The starting design is an antibody Fv that sits against an RNA polymerase alpha subunit C-terminal domain-containing protein from Exiguobacterium, using loops from both its heavy chain (HC) and light chain (LC).

Starting design: VH: QVQLQESGPGLVKPSETLSLTCTVSGGSISDDDYSWGWIRQPPGKGLEWIGSIYDNGAAYYNPSLKSRVTISVDTSKNQFSLKMNSMTAADTAVYYCARTGWFSSSGYGDDDSFFFDYWGQGTLVTVSS VL: QSALTQPPSVSGAPGQRVAISCTGSSANSGGIDDVHWYQQLPRTAPKLLIYGKNNRPSGVPDRFSGSQSGTSASLVITGLQPEDEADYFCQSLDLSLLAYVFGTGTKVTVL

Target: MQKRAETDLFLVLAKPAQRALSEHGVTTLQMLETYREDELLQWHGIGPSSIPKLRQLLAEQGLTFHT

Modelled complex:
């Protein structure tokens, strides 16, 4: 059975971006704190429109990308 | 080609729960590239997104409504459903189901955005005692 | 305050050009994503008209076009026809709410 319960954090993103996050093993928002935004932009499926959405998801939990 | 049809009661009493079902034909809810949404429109007013759901049951909601809304999916029936608790007169509206499409100009996720490409006819739900 | 702002109405004679603005208002800090447009004929469901700023689905006449710069978008109808009399709504993602939001709606009247 398909299950994405822990990774259902990214449902506001397009499927290519969701797949990119899954393929890089991102299952929690905390994991994103170890990456810079420019590192994510190198991932196939992550484009400029994804970053503001991810930034807001992090901010809702008091988190930020690595600086 | 893809068609959506809302069904459910047209009249709901105040404080009760609205329950609507959308039946999809000419396409499959199991297609994981799409999500399936509910949008409402009070008479003579604008549109409000309620929430959307993927075939695996993962749902996301308008934060303003999240506390009283549940969306569910039944892929074996090619249907998805809306429950909205604690209905009031302010919830009187035409309720639409719709498919959420997406677009990326590059095909690599450079620009991604979501729009509602197929809509049901809508069903009027009146909240009155 | 989550709705996108549109003028309540615009009008034009047949053959004329009308433009409908759509402006984000998410506290100047969040912004919006790409803007899409819908046409709603009287007593019918909305129909997708323009997506991804300026793309037309099959069957939409080329007299409809869209544009967007930042949080401001515009729908233009050239060669206005009587059948274009309808309500028009923009839609985007509010980046502060992470919620899909629609514009307040614009009634187009053909004189």
């Amino acid at each position: 059975m398909q299950k994405r319960a822990e990774t259902d954090l990214f449902l506001v993103l397009a499927k290519p971006a969701q797949r990119a996050l899954s393929e890089h093993g991102v299952t929690t928002l905390q994991m994103l704190e170890t990456y810079r935004e420019d590192e994510l932009l190198q991932w196939h499926g992550i484009g400029p429109s994804s970053i503001p959405k991810l930034r807001q998801l992090l901010a809702e939990q008091g988190l930020t990308f690595h600086t | 080609q893809v068609q959506l049809q809302e069904s459910g009661p047209g009249l709901v009493k105040p404080s009760e729960t609205l329950s609507l079902t959308c039946t999809v034909s000419g396409g499959s809810i199991s297609d994981d590239d799409y999500s399936w949404g509910w949008i409402r429109q009070p008479p003579g007013k604008g549109l409000e997104w309620i929430g959307s759901i993927y075939d695996n049951g993962a749902a996301y909601y308008n934060p303003s409504l999240k506390s009283r809304v549940t969306i569910s999916v039944d892929t074996s029936k090619n249907q998805f459903s809306l429950k909205m608790n604690s209905m009031t007169a302010a919830d009187t509206a035409v309720y639409y189901c719709a498919r959420t499409g997406w677009f990326s100009s590059s095909g690599y996720g450079d620009d991604d955005s979501f729009f509602f490409d197929y809509w049901g006819q809508g069903t009027l739900v009146t909240v009155s005692s | 305050q989550s709705a996108l702002t549109q003028p309540p109405s615009v009008s034009g004679a047949p053959g004329q050009r009308v433009a409908i603005s759509c402006t984000g208002s998410s506290a100047n800090s969040g912004g919006i994503d790409d803007v899409h447009w819908y046409q709603q004929l009287p007593r019918t469901a909305p129909k997708l008209l323009i997506y991804g700023k300026n793309n037309r689905p099959s069957g939409v006449p080329d007299r409809f076009s869209g544009s967007q710069s930042g949080t401001s978008a515009s729908l233009v109808i050239t060669g206005l026809q009587p059948e274009d009399e309808a309500d028009y709504f923009c839609q985007s993602l509010d980046l502060s709410l992470l919620a899909y939001v629609f514009g307040t709606g614009t009634k187009v009247t053909v004189l």

All structures and outcomes here are computed, and none is confirmed by experiment. Numbering is sequential along each chain, and residues with no HC or LC label belong to the target.

CDR-H3 runs along target A14, P16 and the stretch from G45 to S49, while CDR-H2 covers L11 and CDR-L3 rests against V12 and the helix from P52 to L57. HC D33 forms a salt bridge with R19, as LC D33 does with K53. Each variant is made from the baseline, the best design so far.

With HC A58S/Y60L and LC L95I, is binding tightened or loosened? Tightened, the prediction suggests. The new hydroxyl of HC S58 hydrogen-bonds to D8, HC L60 meets V12 where the tyrosine met L11, and LC I95 keeps P52 but leaves K53. The added bond may help, though no replacement can be credited alone. This variant becomes the baseline.

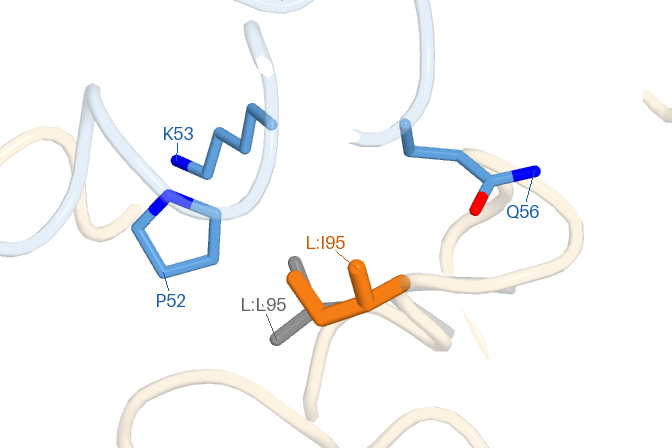
LC L95I, with the old side chain in gray, the new in orange, and target P52, K53 and Q56 in blue. Throughout, dashed lines are the polar contacts of just the one model drawn; some don't hold up in repeat predictions, and the text doesn't count them.

Would HC D32G/Y108D be expected to raise or lower binding? Most likely neither. HC G32 gives up a salt bridge with R19, and HC D108 only grazes H44, where the ring lay. HC D111 gains contact with S49, perhaps compensating. The baseline stands.

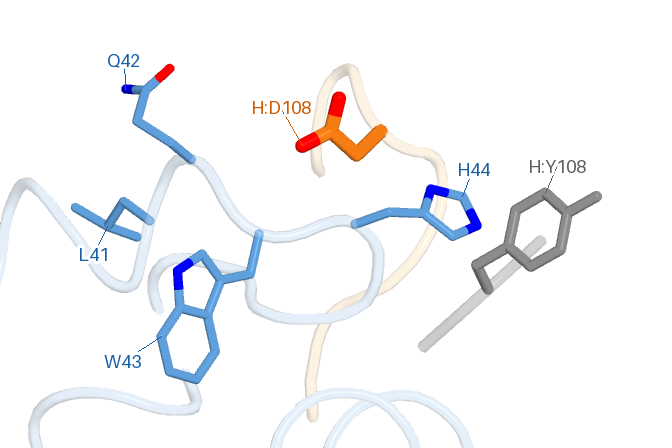
HC Y108D near target W43 and H44, with the old binder laid onto the new pose.

Does HC Y54T/S58V/Y108T/D112Y strengthen binding? No, predicted binding weakens. HC V58 cannot hydrogen-bond to D8, and HC T108 nearly leaves H44, although HC T54 still meets L11. HC Y112 spreads over L13, A14 and A17, while HC D33 loses its salt bridge with R19. The lost bonds may outweigh the ring's wider reach and new contacts elsewhere.

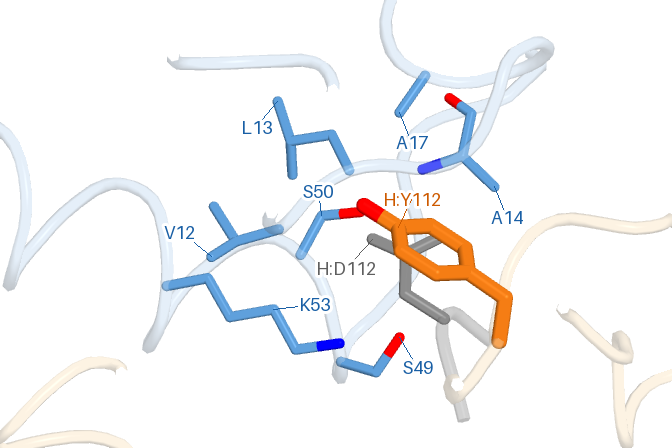
HC D112Y among target L13, A14, A17 and S50.

Say whether HC Y54W/S113D raises binding. It doesn't; modelled binding is flat. HC W54 lies against L11 as the tyrosine did, suggesting that either ring can cover this leucine. HC D113 turns a faint contact with K53 into a salt bridge, perhaps adding little because LC D33 already pairs with that lysine. Neither replacement is kept.

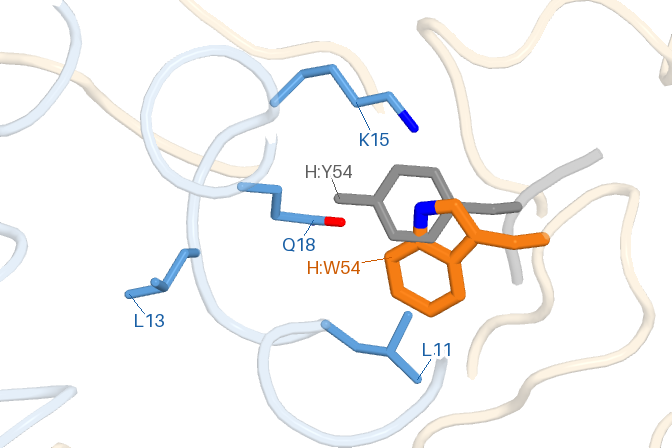
HC Y54W beside target L11, K15 and Q18.

What does HC A59T/L60Y/Y108G with LC D33A do to binding? Impairs it, as computed. LC A33 has no charge to offer K53, and HC G108 has no ring to lay against H44. HC Y60 reaches L11 as well as V12, but this apparently fails to make up for those losses.

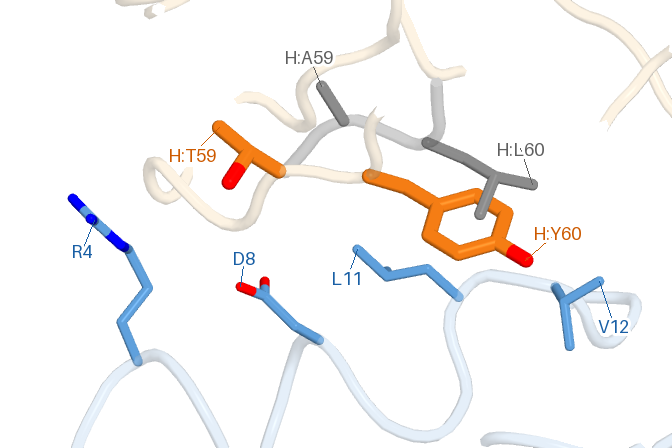
HC A59T/L60Y near target D8, L11 and V12.

With HC D111Q and LC S96G/L98P, does binding tighten or loosen? It is predicted to loosen greatly. LC L98 spans V12, K53, Q56 and L57, whereas proline retains only V12. The backbone hydrogen bond from LC position 96 to Q56 disappears and the binder shifts, although HC Q111 still bonds to S49. Glycine and proline both alter backbone preferences, so they may reshape CDR-L3.

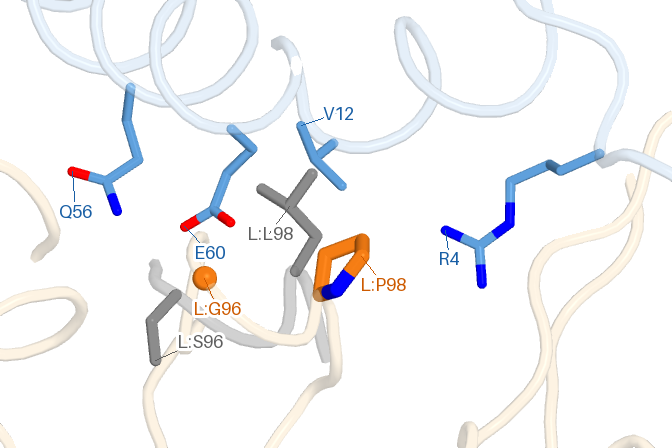
LC S96G/L98P near target V12, Q56 and E60, with the old binder laid onto the new pose.

Relative to the baseline, would HC N56D/G57Y/D112Q with LC I95Y be expected to raise or lower binding? Lower it, most likely. HC Q112 touches A14 and P16 but lacks the aspartate's hydrogen bonds to S49, S50 and K53, and the salt bridge from HC D33 to R19 breaks. HC D56 newly pairs with R4 and LC Y95 reaches K53, seemingly too little in return.

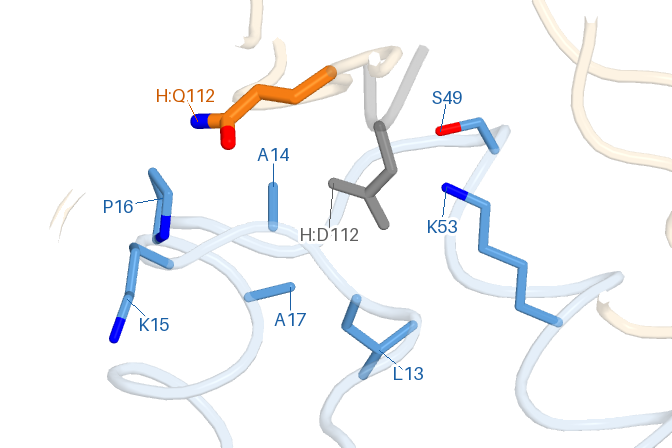
HC D112Q among target A14, P16, S49 and K53.

Does HC G107Y/D112S/F114L with LC S29G strengthen binding? Yes, predicted binding is stronger. HC S112 only brushes the surface where aspartate hydrogen-bonded, and HC L114 keeps A14 while leaving V12 and L13. HC Y107 and LC G29 make no lasting contact. HC D110 settles against G47, so smaller side chains may let the loop seat better, but the contacts do not clearly explain the gain. All four replacements enter the baseline.

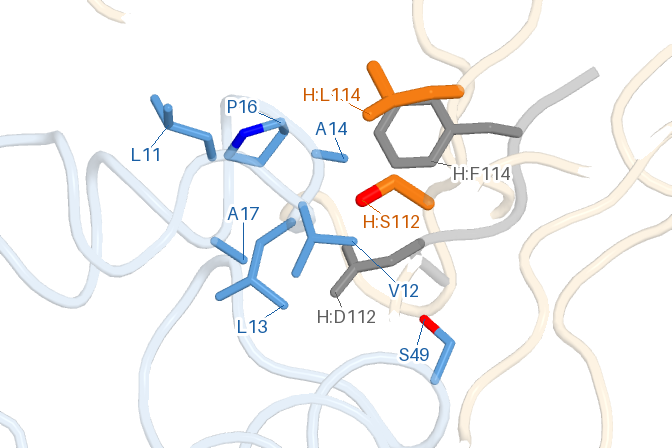
HC D112S/F114L beside target V12, L13, A14 and S49.

Say whether HC N56S/W102L with LC D33M raises binding. It doesn't; computed binding falls sharply. The broad ring of HC W102 covers A14, K15 and P16, while leucine holds only K15, albeit with a new backbone hydrogen bond. LC M33 touches K53 but cannot form a salt bridge. The binder moves on the target, and either loss could contribute.

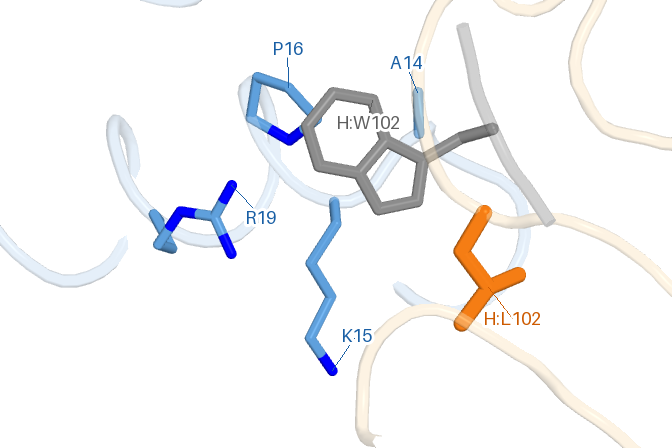
HC W102L against target A14, K15 and P16.

How does HC G57Y/Y108F/D111H affect binding? It impairs predicted binding. Local contacts explain little: HC Y57 stays off the target, HC F108 keeps the backbone bond to G45, and HC H111 remains at the edge of S49. Elsewhere HC D55 pairs with K15, but HC Y54 loses its hydrogen bond to Q18 and HC S58 leaves L11, hinting at a disturbed CDR-H2.

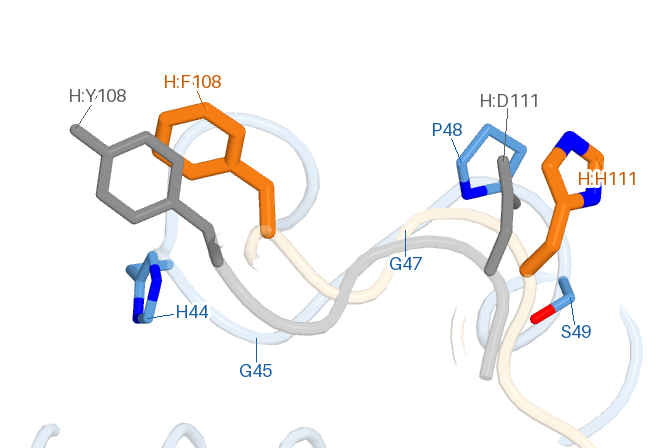
HC Y108F/D111H along target H44, G45, G47 and S49.

With HC A59S/T100V and LC G30E/I32L, is binding tightened or loosened? Seemingly neither, as modelled. LC E30 reaches P52 and forms a salt bridge with R55, which glycine could not, while the other replacements have little or no target contact. An ion pair at the rim may scarcely repay the water it displaces. The baseline is unchanged.

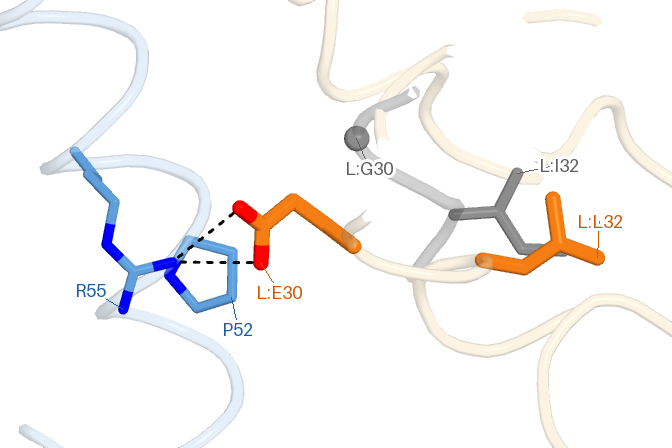
LC G30E/I32L near target P52 and R55.

Would HC S58N/A59W with LC D33Q/L98P be expected to raise or lower binding? Lower it, most likely by a wide margin. Neutral LC Q33 forfeits the salt bridge with K53, and LC P98 meets L9 and V12 but leaves K53, Q56 and L57. HC N58 preserves the bond to D8, and HC W59 gains R4, A5 and E6. The light chain's hold on the helix seems to matter more than that extra surface.

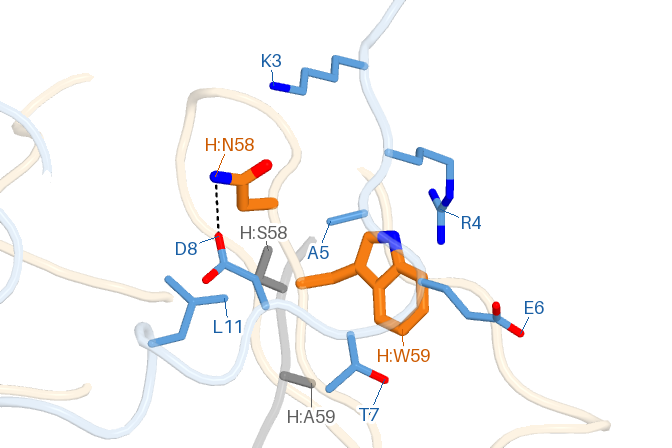
HC S58N/A59W beside target R4, A5, E6, D8 and L11.

Does HC S58A/L114D strengthen binding? No, modelled binding gets weaker. HC A58 touches D8 but has no hydroxyl to bond with it. HC D114 loses the leucine's contact with A14, plausibly because a carboxylate prefers water to this nonpolar patch. Either replacement could be responsible.

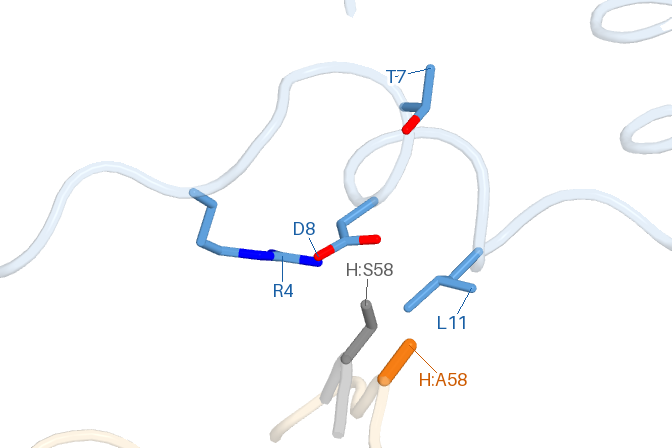
HC S58A near target D8 and L11.

Say whether HC G109D/L114T raises binding. It does, by prediction. HC D109 rests against P16, which glycine only skimmed, and HC T114 maintains contact with A14. Nearby, HC D110 hydrogen-bonds to the backbone of G45 and G47, and HC S112 closes on P16, suggesting a snugger fit for the whole loop. Both replacements join the baseline.

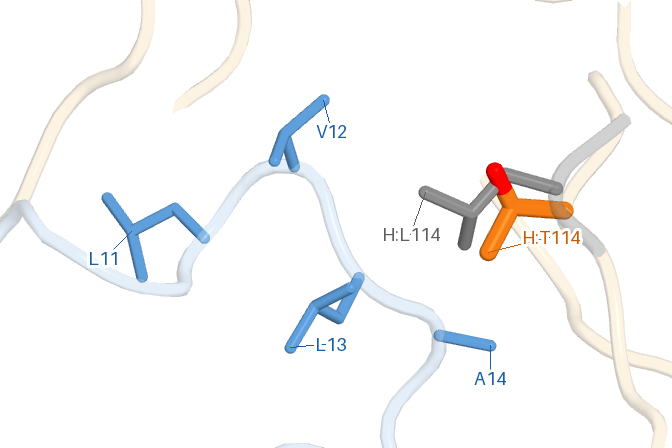
HC L114T beside target V12, L13 and A14.

And what does HC D33T/Y54L/S58Q do to binding? Impairs it severely, as computed. HC T33 loses the salt bridge with R19, and HC L54 loses the tyrosine's hydrogen bond to Q18. HC Y108 also lets go of G45. Since HC L54 and HC Q58 still meet L11, covering that leucine appears insufficient without the surrounding polar bonds.

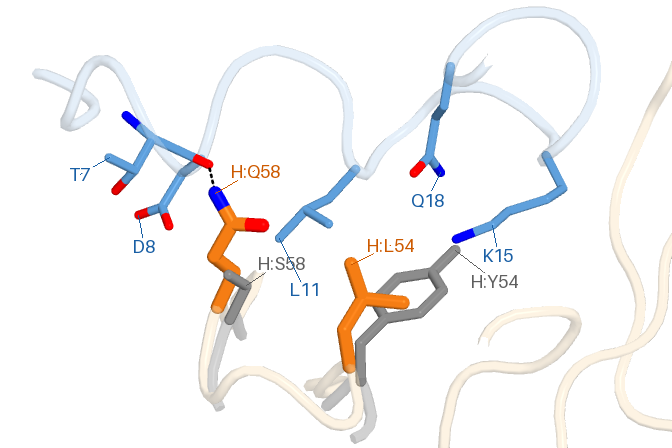
HC Y54L/S58Q among target D8, L11, K15 and Q18.

The best design overall carries HC A58S/Y60L/G107Y/G109D/D112S/F114T and LC S29G/L95I, and is predicted to bind far better than the start.

Final design: VH: QVQLQESGPGLVKPSETLSLTCTVSGGSISDDDYSWGWIRQPPGKGLEWIGSIYDNGSALYNPSLKSRVTISVDTSKNQFSLKMNSMTAADTAVYYCARTGWFSSSYYDDDSSTFFDYWGQGTLVTVSS VL: QSALTQPPSVSGAPGQRVAISCTGSSANGGGIDDVHWYQQLPRTAPKLLIYGKNNRPSGVPDRFSGSQSGTSASLVITGLQPEDEADYFCQSLDISLLAYVFGTGTKVTVL

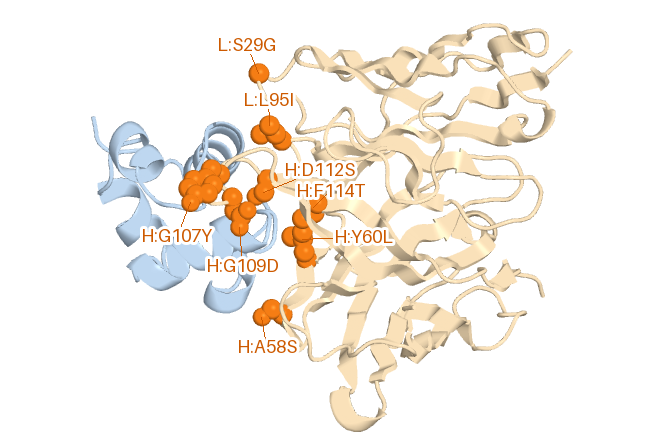
The whole final complex, with the target pale blue, the binder pale orange and the side chains that differ from the start as orange spheres.

Because every variant combines replacements, preferences at single positions are inferences. The predictions favor acidic side chains at HC 33 and LC 33, facing R19 and K53: every variant that loses either salt bridge fares worse. They also favor nonpolar cover, with a broad aromatic at HC 102 over K15 and P16, leucine at HC 60 by L11 and V12, and leucine at LC 98 between V12 and the K53 helix. Near L11, they lean toward an aromatic at HC 54 and serine at HC 58.

In CDR-H3, the predictions favor backbone hydrogen bonds along G45 to S49, aspartate at HC 109 against P16, a small residue at HC 112, and a compact, uncharged one at HC 114 against A14. They argue against proline at LC 98, bulk at HC 112 and aspartate at HC 114. Extra salt bridges to R4, R55 or an already paired K53 come with no predicted gain, so preserving the existing charge pairs and fitting CDR-H3 closely look like the better priorities.